# A nanobody against a Pseudomonas cold-shock protein

The target, a cold-shock protein from Pseudomonas: MSDKIGRTGKVRDMDEVDKFGHIDVKYDKKLVYLPPEQAGDLEDGVEVVFDIEVVNGKPHAVNVKRK

The starting binder, a nanobody: QVQLVESGGGLVQAGGSLRLSCAVSGRLPDNQRLGWFRQAPGKEREFVAGIDWFFGVTYVADSAKGRFTISRDNAKNSVYLQMDSLKPEDTALYYCAADRPGGRRSISRPEGYAYWGQGTQVTVSS

In silico complex, binder last:
Amino acid sequence: MSDKIGRTGKVRDMDEVDKFGHIDVKYDKKLVYLPPEQAGDLEDGVEVVFDIEVVNGKPHAVNVKRK
Amino acid sequence: QVQLVESGGGLVQAGGSLRLSCAVSGRLPDNQRLGWFRQAPGKEREFVAGIDWFFGVTYVADSAKGRFTISRDNAKNSVYLQMDSLKPEDTALYYCAADRPGGRRSISRPEGYAYWGQGTQVTVSS
Repeated sequence: MSDKIGRTGKVRDMDEVDKFGHIDVKYDKKLVYLPPEQAGDLEDGVEVVFDIEVVNGKPHAVNVKRK
Repeated sequence: QVQLVESGGGLVQAGGSLRLSCAVSGRLPDNQRLGWFRQAPGKEREFVAGIDWFFGVTYVADSAKGRFTISRDNAKNSVYLQMDSLKPEDTALYYCAADRPGGRRSISRPEGYAYWGQGTQVTVSS
């Protein structure tokens, strides 16, 4: 399976107002960005399943769903 | 511990431009957020712009959209605020701020920030 497909991890660093954050997992030694359009009502500590899209050399979460 | 030193403020005529700099001490973790705030006399501290440092994603207050741009320079460990089309209403003391990873987070609110610089004055004459 691709190292970018079907990843799991916990949500962290969620912004209370602007609703962006990160996922507490490393890809290529980098934290994964959780953009607002993927975050919905997610809160810190929630486990998610997601795929990775590399944007400007940095991993972004896409297709994010609660586990 | 994070230390922040602002520079680049000054007196400028309305319609002019200034570039503020914020030198940040130490290595910034992947989840570091930084922001620019301002405070005019008799007013509350107001969000201007913020950046998710590692990812380069920016947030700009409505009052500054289209006129101000926040950016970073990894090599210089610095954050910039480019201010164009300045108005007398932009007159204020401008602060650079950094959050504490693991704390409560709000890029657009002062409560989301743990470390503050001493500020640099921007004065816009009519």

The site combines a β-strand surface, which displays the target's His22, Leu31, Tyr33 and Lys58, with an acidic loop carrying Asp13, Asp15, Glu16, Asp18 and the aromatic Phe20. The binder's CDR2 lies mostly against the strands, CDR3 follows the loop, and CDR1 touches both. Numbering runs sequentially along each chain and follows no antibody scheme.

All structures and changes in binding here come from computation, not experiment. Each variant is built from the best design so far, the incumbent, and compared with it.

## The strand surface and the neighboring loop

D30G/F54L/I107Q gives a large predicted loss. In the incumbent, the binder's Asp30 rests against the target's Leu31, its Phe54 against Lys30 and Lys58, and its Ile107 against Phe20. The replacements remove a side chain, an aromatic ring and a nonpolar contact surface together. The variant cannot be placed reliably on the target, so its own contacts are unknown.

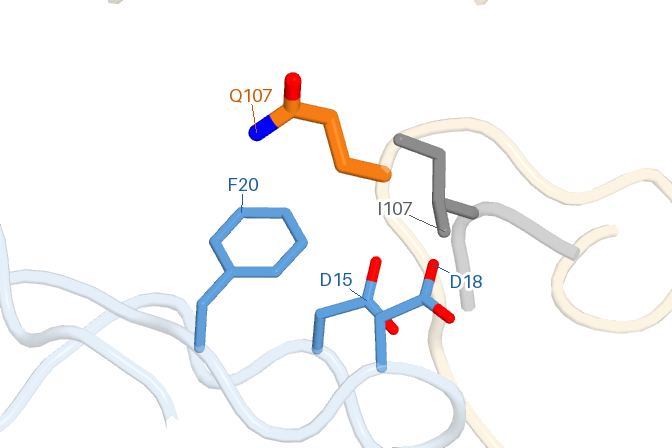
I107Q near the target's Asp15, Asp18 and Phe20, with the old side chain gray, the new one orange and target residues blue. Throughout, dashed lines are the polar contacts of just the one model drawn; some don't hold up in repeat predictions, and the text doesn't count them.

R33L/Y59V leaves predicted binding about the same, and the incumbent stays. The binder's Arg33 forms a salt bridge with the target's Asp15, hydrogen-bonds to the Asp13 backbone and touches Phe20; leucine keeps only the Phe20 contact. The binder's Tyr59 lies against the target's Asp18 and Phe20 and hydrogen-bonds to Tyr33, whereas valine just grazes Asp18. A new hydrogen bond from the binder's Arg105 to the target's Asp13 backbone may partly compensate.

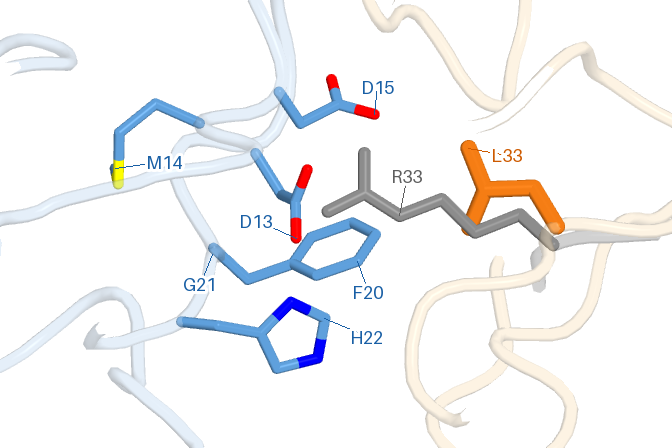
R33L beside the target's Asp13, Asp15, Phe20 and His22.

R33M is expected to hurt, and it yields no dependable model of the complex. Methionine lacks arginine's charge and hydrogen-bond donors, which suit the target's acidic loop. Yet leucine lacks them too and is tolerated alongside Y59V, so lost charge cannot be the whole explanation.

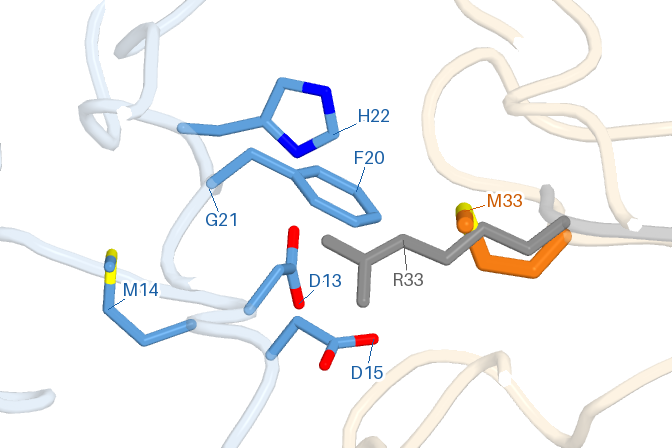
R33M with the target's Asp13, Asp15 and Phe20.

F54L on its own brings a predicted loss. The binder's Phe54 lies against the target's Lys30 and Lys58, and its backbone hydrogen-bonds to Lys58. Leucine's placement is uncertain, but a flat ring plausibly suits these lysines better, offering a broad face to their hydrocarbon stems and π electrons to their charges.

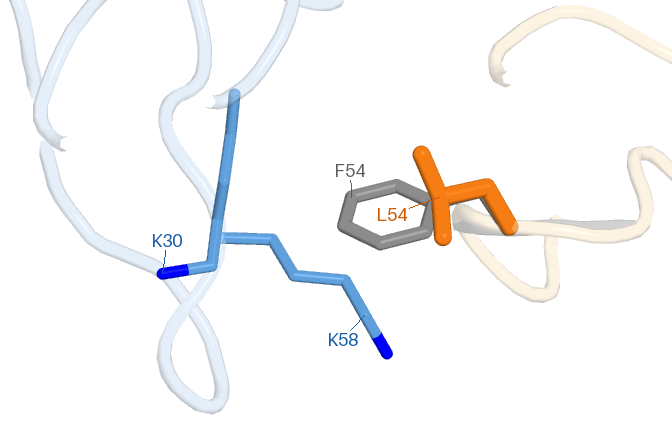
F54L near the target's Lys30 and Lys58, with the variant laid onto the earlier design's pose.

With R33N/F55M, the predicted loss is large. The binder's Phe55 sits among the target's His22, Tyr33 and Lys58, where a flexible methionine cannot reproduce ring-to-ring packing. Asparagine at binder position 33 is short and neutral, so it cannot keep the salt bridge to the target's Asp15. No trustworthy pose emerges, and either replacement could be responsible.

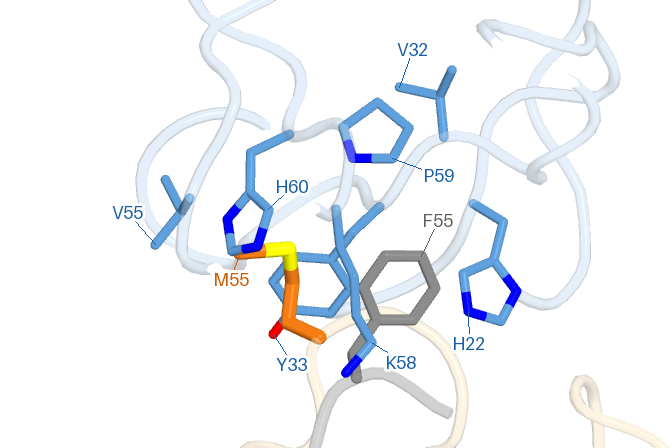
F55M among the target's His22, Tyr33 and Lys58, superimposed on the earlier design's pose.

R33N/F55M/I107H is also expected to hurt badly. It adds a polar ring where the binder's Ile107 meets the target's Phe20. Histidine could in principle stack there, but the binding mode remains unresolved and nothing suggests that it offsets the other replacements.

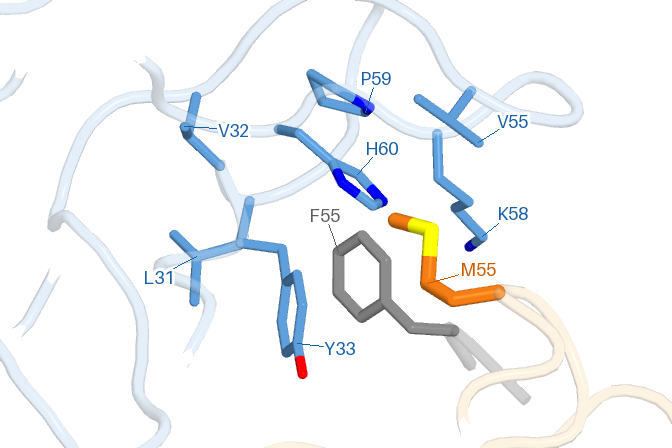
F55M with the target's Leu31, Val32, Tyr33 and Lys58.

## CDR3 along the acidic loop

D52R/R105K/I107T produces a large predicted loss, with no reliable pose. The binder's Asp52 touches the target's Phe20 and hydrogen-bonds to His22, and arginine puts a much longer, oppositely charged side chain in that space. Lysine preserves the charge of the binder's Arg105, which pairs with the target's Asp13, while threonine at 107 offers Phe20 less nonpolar surface. The separate effects cannot be told apart.

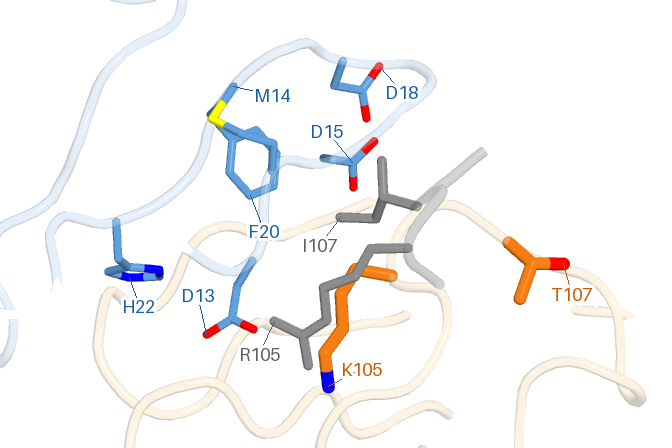
R105K and I107T near the target's Asp13, Asp15, Asp18 and Phe20.

I107F/R109E is expected to hurt. The binder's Ile107 fits beside the target's Phe20 while its backbone hydrogen-bonds to Asp15, and the binder's Arg109 leans on Val17. A bulkier ring might disturb that fit, and glutamate brings negative charge toward an already acidic loop. Both ideas are inferences, since the variant's orientation is uncertain.

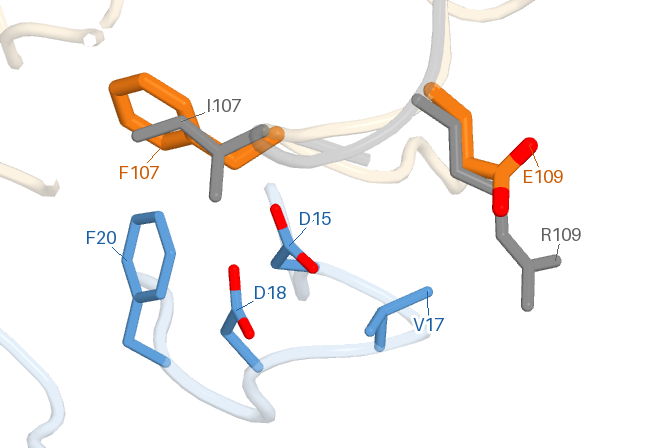
I107F and R109E alongside the target's Asp15, Val17, Asp18 and Phe20.

For S108F the result is a predicted loss. The binder's Ser108 only brushes the target's Val17 and Asp18, so there is little contact to lose. No convincing complex is obtained with phenylalanine, whose ring may crowd the target's loop or reshape CDR3.

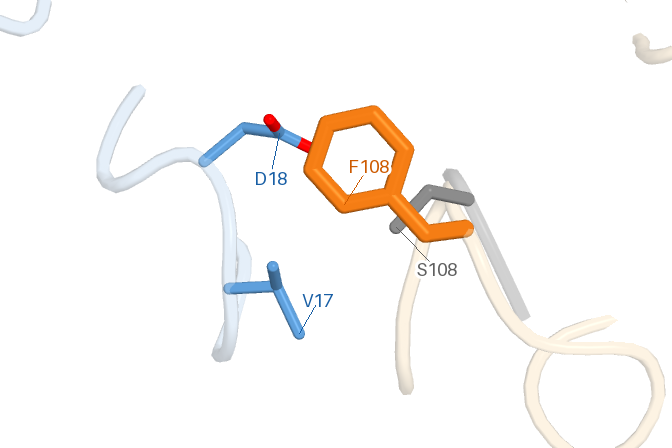
S108F near the target's Val17 and Asp18, overlaid on the earlier design's pose.

D30P/Y59T/I107L likewise gives a predicted loss, and the starting design remains the incumbent. Proline constrains CDR1 near the target's Leu31, threonine is too short to mimic the binder's Tyr59 in reaching the target's Tyr33, and leucine changes the branching next to Phe20. Without a credible pose, none can be singled out.

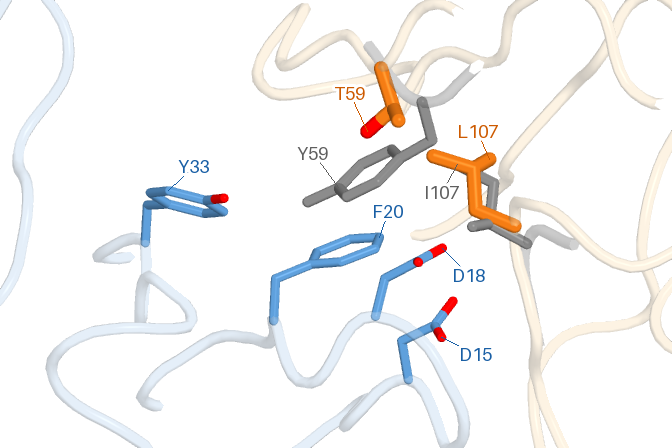
I107L and Y59T with the target's Asp15, Asp18, Phe20 and Tyr33.

## CDR1, CDR2 and CDR3 around the site

D30E/R105K delivers a large predicted gain and becomes the incumbent. Where the binder's Asp30 simply touches the target's Leu31, the longer glutamate also forms a salt bridge with Lys26, contacts Lys30 and hydrogen-bonds to the Leu31 backbone. The binder's Lys105 gives up arginine's salt bridge to the target's Asp13, but still lies against that residue and keeps the backbone-to-backbone hydrogen bond with Glu16. Glutamate's reach is a tempting explanation, although neither replacement is tested alone.

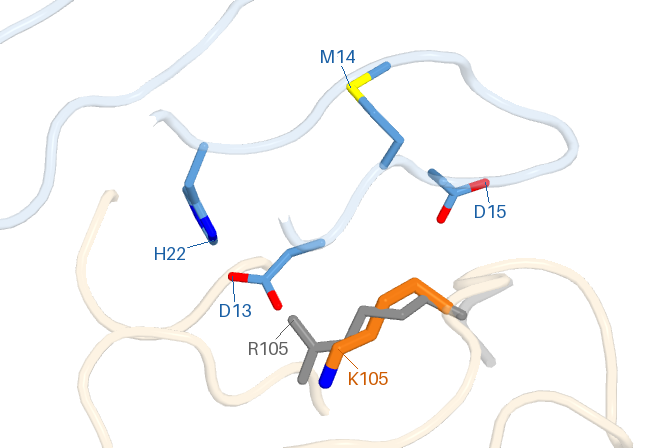
R105K beside the target's Asp13, Met14, Asp15 and His22.

N31S/Y59T is expected to hurt severely. The binder's Asn31 sits against the target's Asp13 and hydrogen-bonds to it, whereas the shorter serine only skims this area. Threonine at binder position 59 loses tyrosine's contacts with the target's Phe20 and Tyr33 and hardly reaches Asp18. A hydrogen bond that the incumbent makes from its Ser108 to the target's Asp18 also disappears. Since valine at 59 is tolerated in another combination, shortening that side chain need not be the main cause.

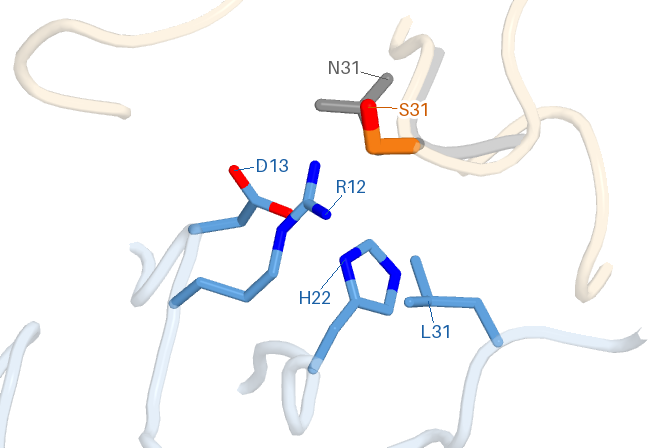
N31S near the target's Arg12, Asp13, His22 and Leu31.

S108G carries a large predicted loss, and the complex can no longer be modelled with confidence. Glycine removes the hydroxyl with which the binder's Ser108 now bonds to the target's Asp18. It may also make CDR3 more flexible.

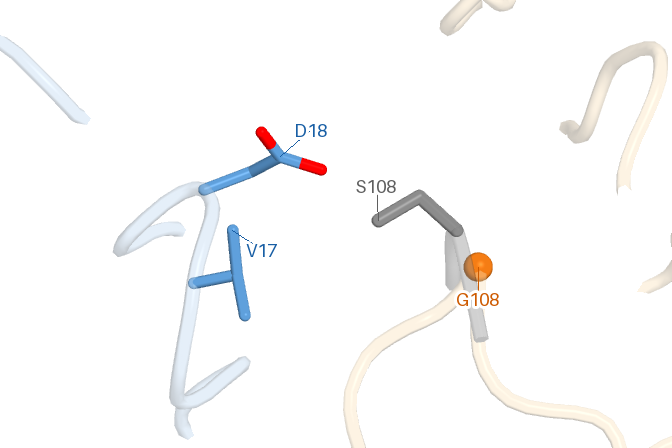
S108G next to the target's Val17 and Asp18.

S108F, this time in the D30E/R105K background, gives a large predicted loss and an unsettled pose. Phenylalanine cannot supply the hydrogen bond to the target's Asp18 either. With both a smaller and a larger residue disfavored, binder position 108 appears to need serine's combination of modest size and polarity.

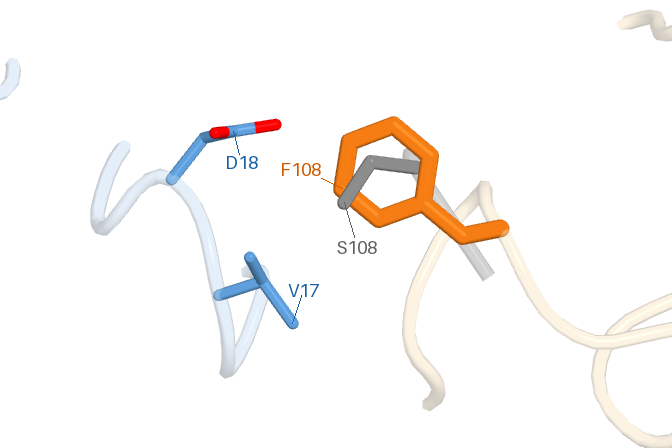
S108F with the target's Val17 and Asp18.

E30R/F54Q/F55Q is expected to hurt greatly. Arginine puts a positive charge where the binder's Glu30 pairs with the target's Lys26. The glutamines replace both CDR2 phenylalanines, including Phe55, which in the incumbent spreads across the target's His22, Leu31, Val32, Tyr33 and Lys58. Repulsion and lost aromatic packing are both plausible, but no firm pose is available to distinguish them.

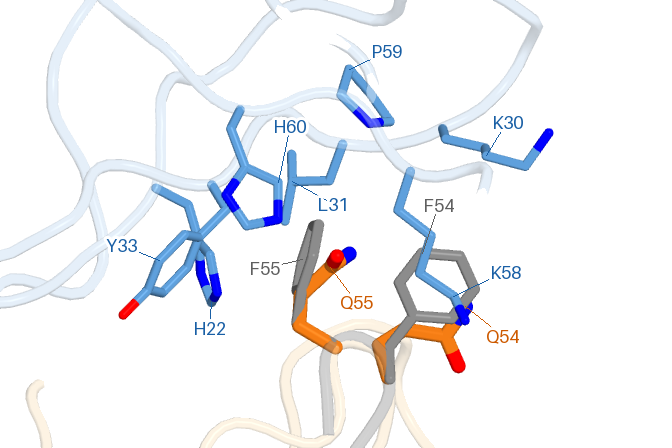
F54Q and F55Q near the target's His22, Lys30, Tyr33 and Lys58, with the variant laid onto the earlier design's pose.

## The margins of the interface

A114D gives a predicted gain and is carried forward. Neither alanine nor aspartate at this CDR3 position makes a lasting contact with the target, and the binder's Glu30 even loses its hydrogen bond to the target's Leu31 backbone. The contacts do not explain the gain, though an effect on CDR3's shape or charge is possible.

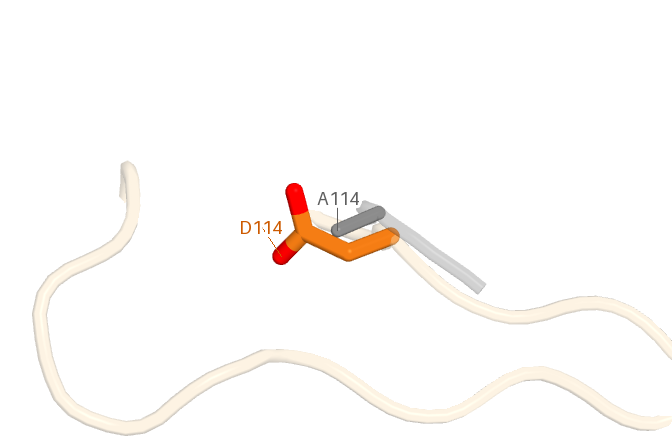
A114D, with no target residue close enough to be drawn.

E30D/F54W/D99N is expected to help, and it replaces the incumbent. The binder's Glu30, by now paired with the target's Arg12 and Lys26, reverts to an aspartate that only grazes His22 and Leu31. The binder's Trp54 stays against the target's Lys58, without phenylalanine's Lys30 contact or backbone hydrogen bond. Binder position 99 has no steady target contact before or after, and the binder's Arg104 loses its packing against the target's Glu16 but retains their salt bridge.

Tryptophan's larger ring may suit the lysine, but its effect is not isolated and the contacts do not account for the gain. Evidently the Glu30 salt bridges are dispensable in this background.

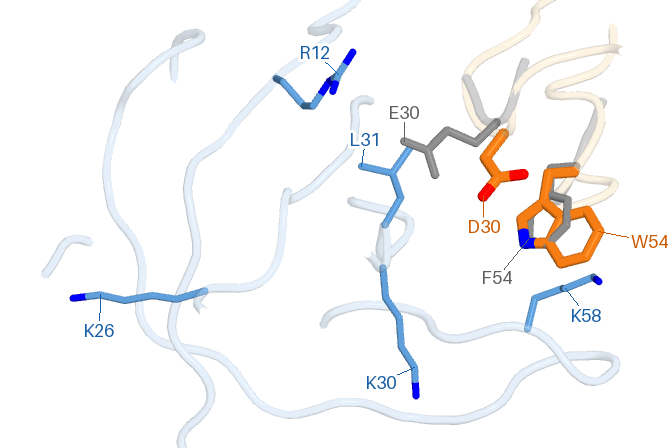
E30D and F54W near the target's Arg12, Lys26, Lys30, Leu31 and Lys58.

## What the target wants from a binder

The best design overall carries F54W/D99N/R105K/A114D, with a large predicted gain over the start and a confidently modelled interface.

Its sequence: QVQLVESGGGLVQAGGSLRLSCAVSGRLPDNQRLGWFRQAPGKEREFVAGIDWWFGVTYVADSAKGRFTISRDNAKNSVYLQMDSLKPEDTALYYCAANRPGGRKSISRPEGYDYWGQGTQVTVSS

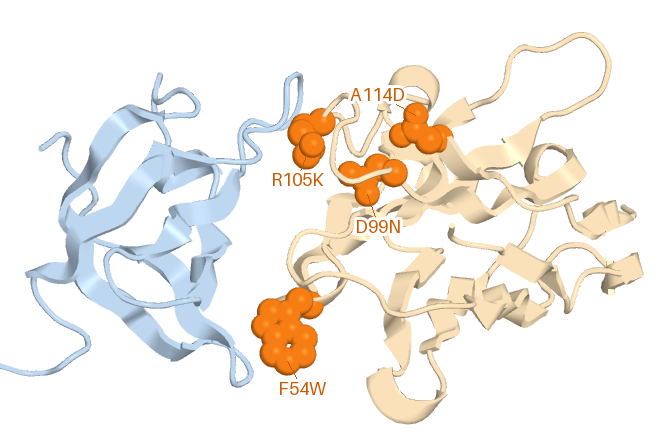
The whole final complex, with the target pale blue, the binder pale orange and side chains that differ from the start as orange spheres.

On the strands, the predictions favor aromatic side chains: tryptophan or phenylalanine at binder position 54, against the target's Lys58, and Phe55 across the patch around the target's His22 and Tyr33. The binder's Asp52 hydrogen-bonds to the target's His22, and its Val57 and Tyr59 meet the target's Tyr33, although Tyr59 can be exchanged in at least one context. Position 30 accommodates either acidic residue.

Along the acidic loop, they favor hydrogen-bond donors and positive charge. The binder's Asn31 and Lys105 meet the target's Asp13, its Arg33 pairs with Asp15, its Arg104 with Glu16, and its Ser108 bonds to Asp18. The binder's Ile107 supplies nonpolar contact with the target's Phe20. Every variant replacing it shows a predicted loss, though always with other replacements present. Away from direct contact, Asp114 is favored for reasons that remain unclear.

The clearest replacements to avoid, each expected to hurt on its own, are methionine at binder position 33, leucine at 54, and glycine or phenylalanine at 108. On evidence from combinations only, the predictions also argue against removing the ring at 55, shortening Asn31, or reversing the charge at 30, 52 or 109.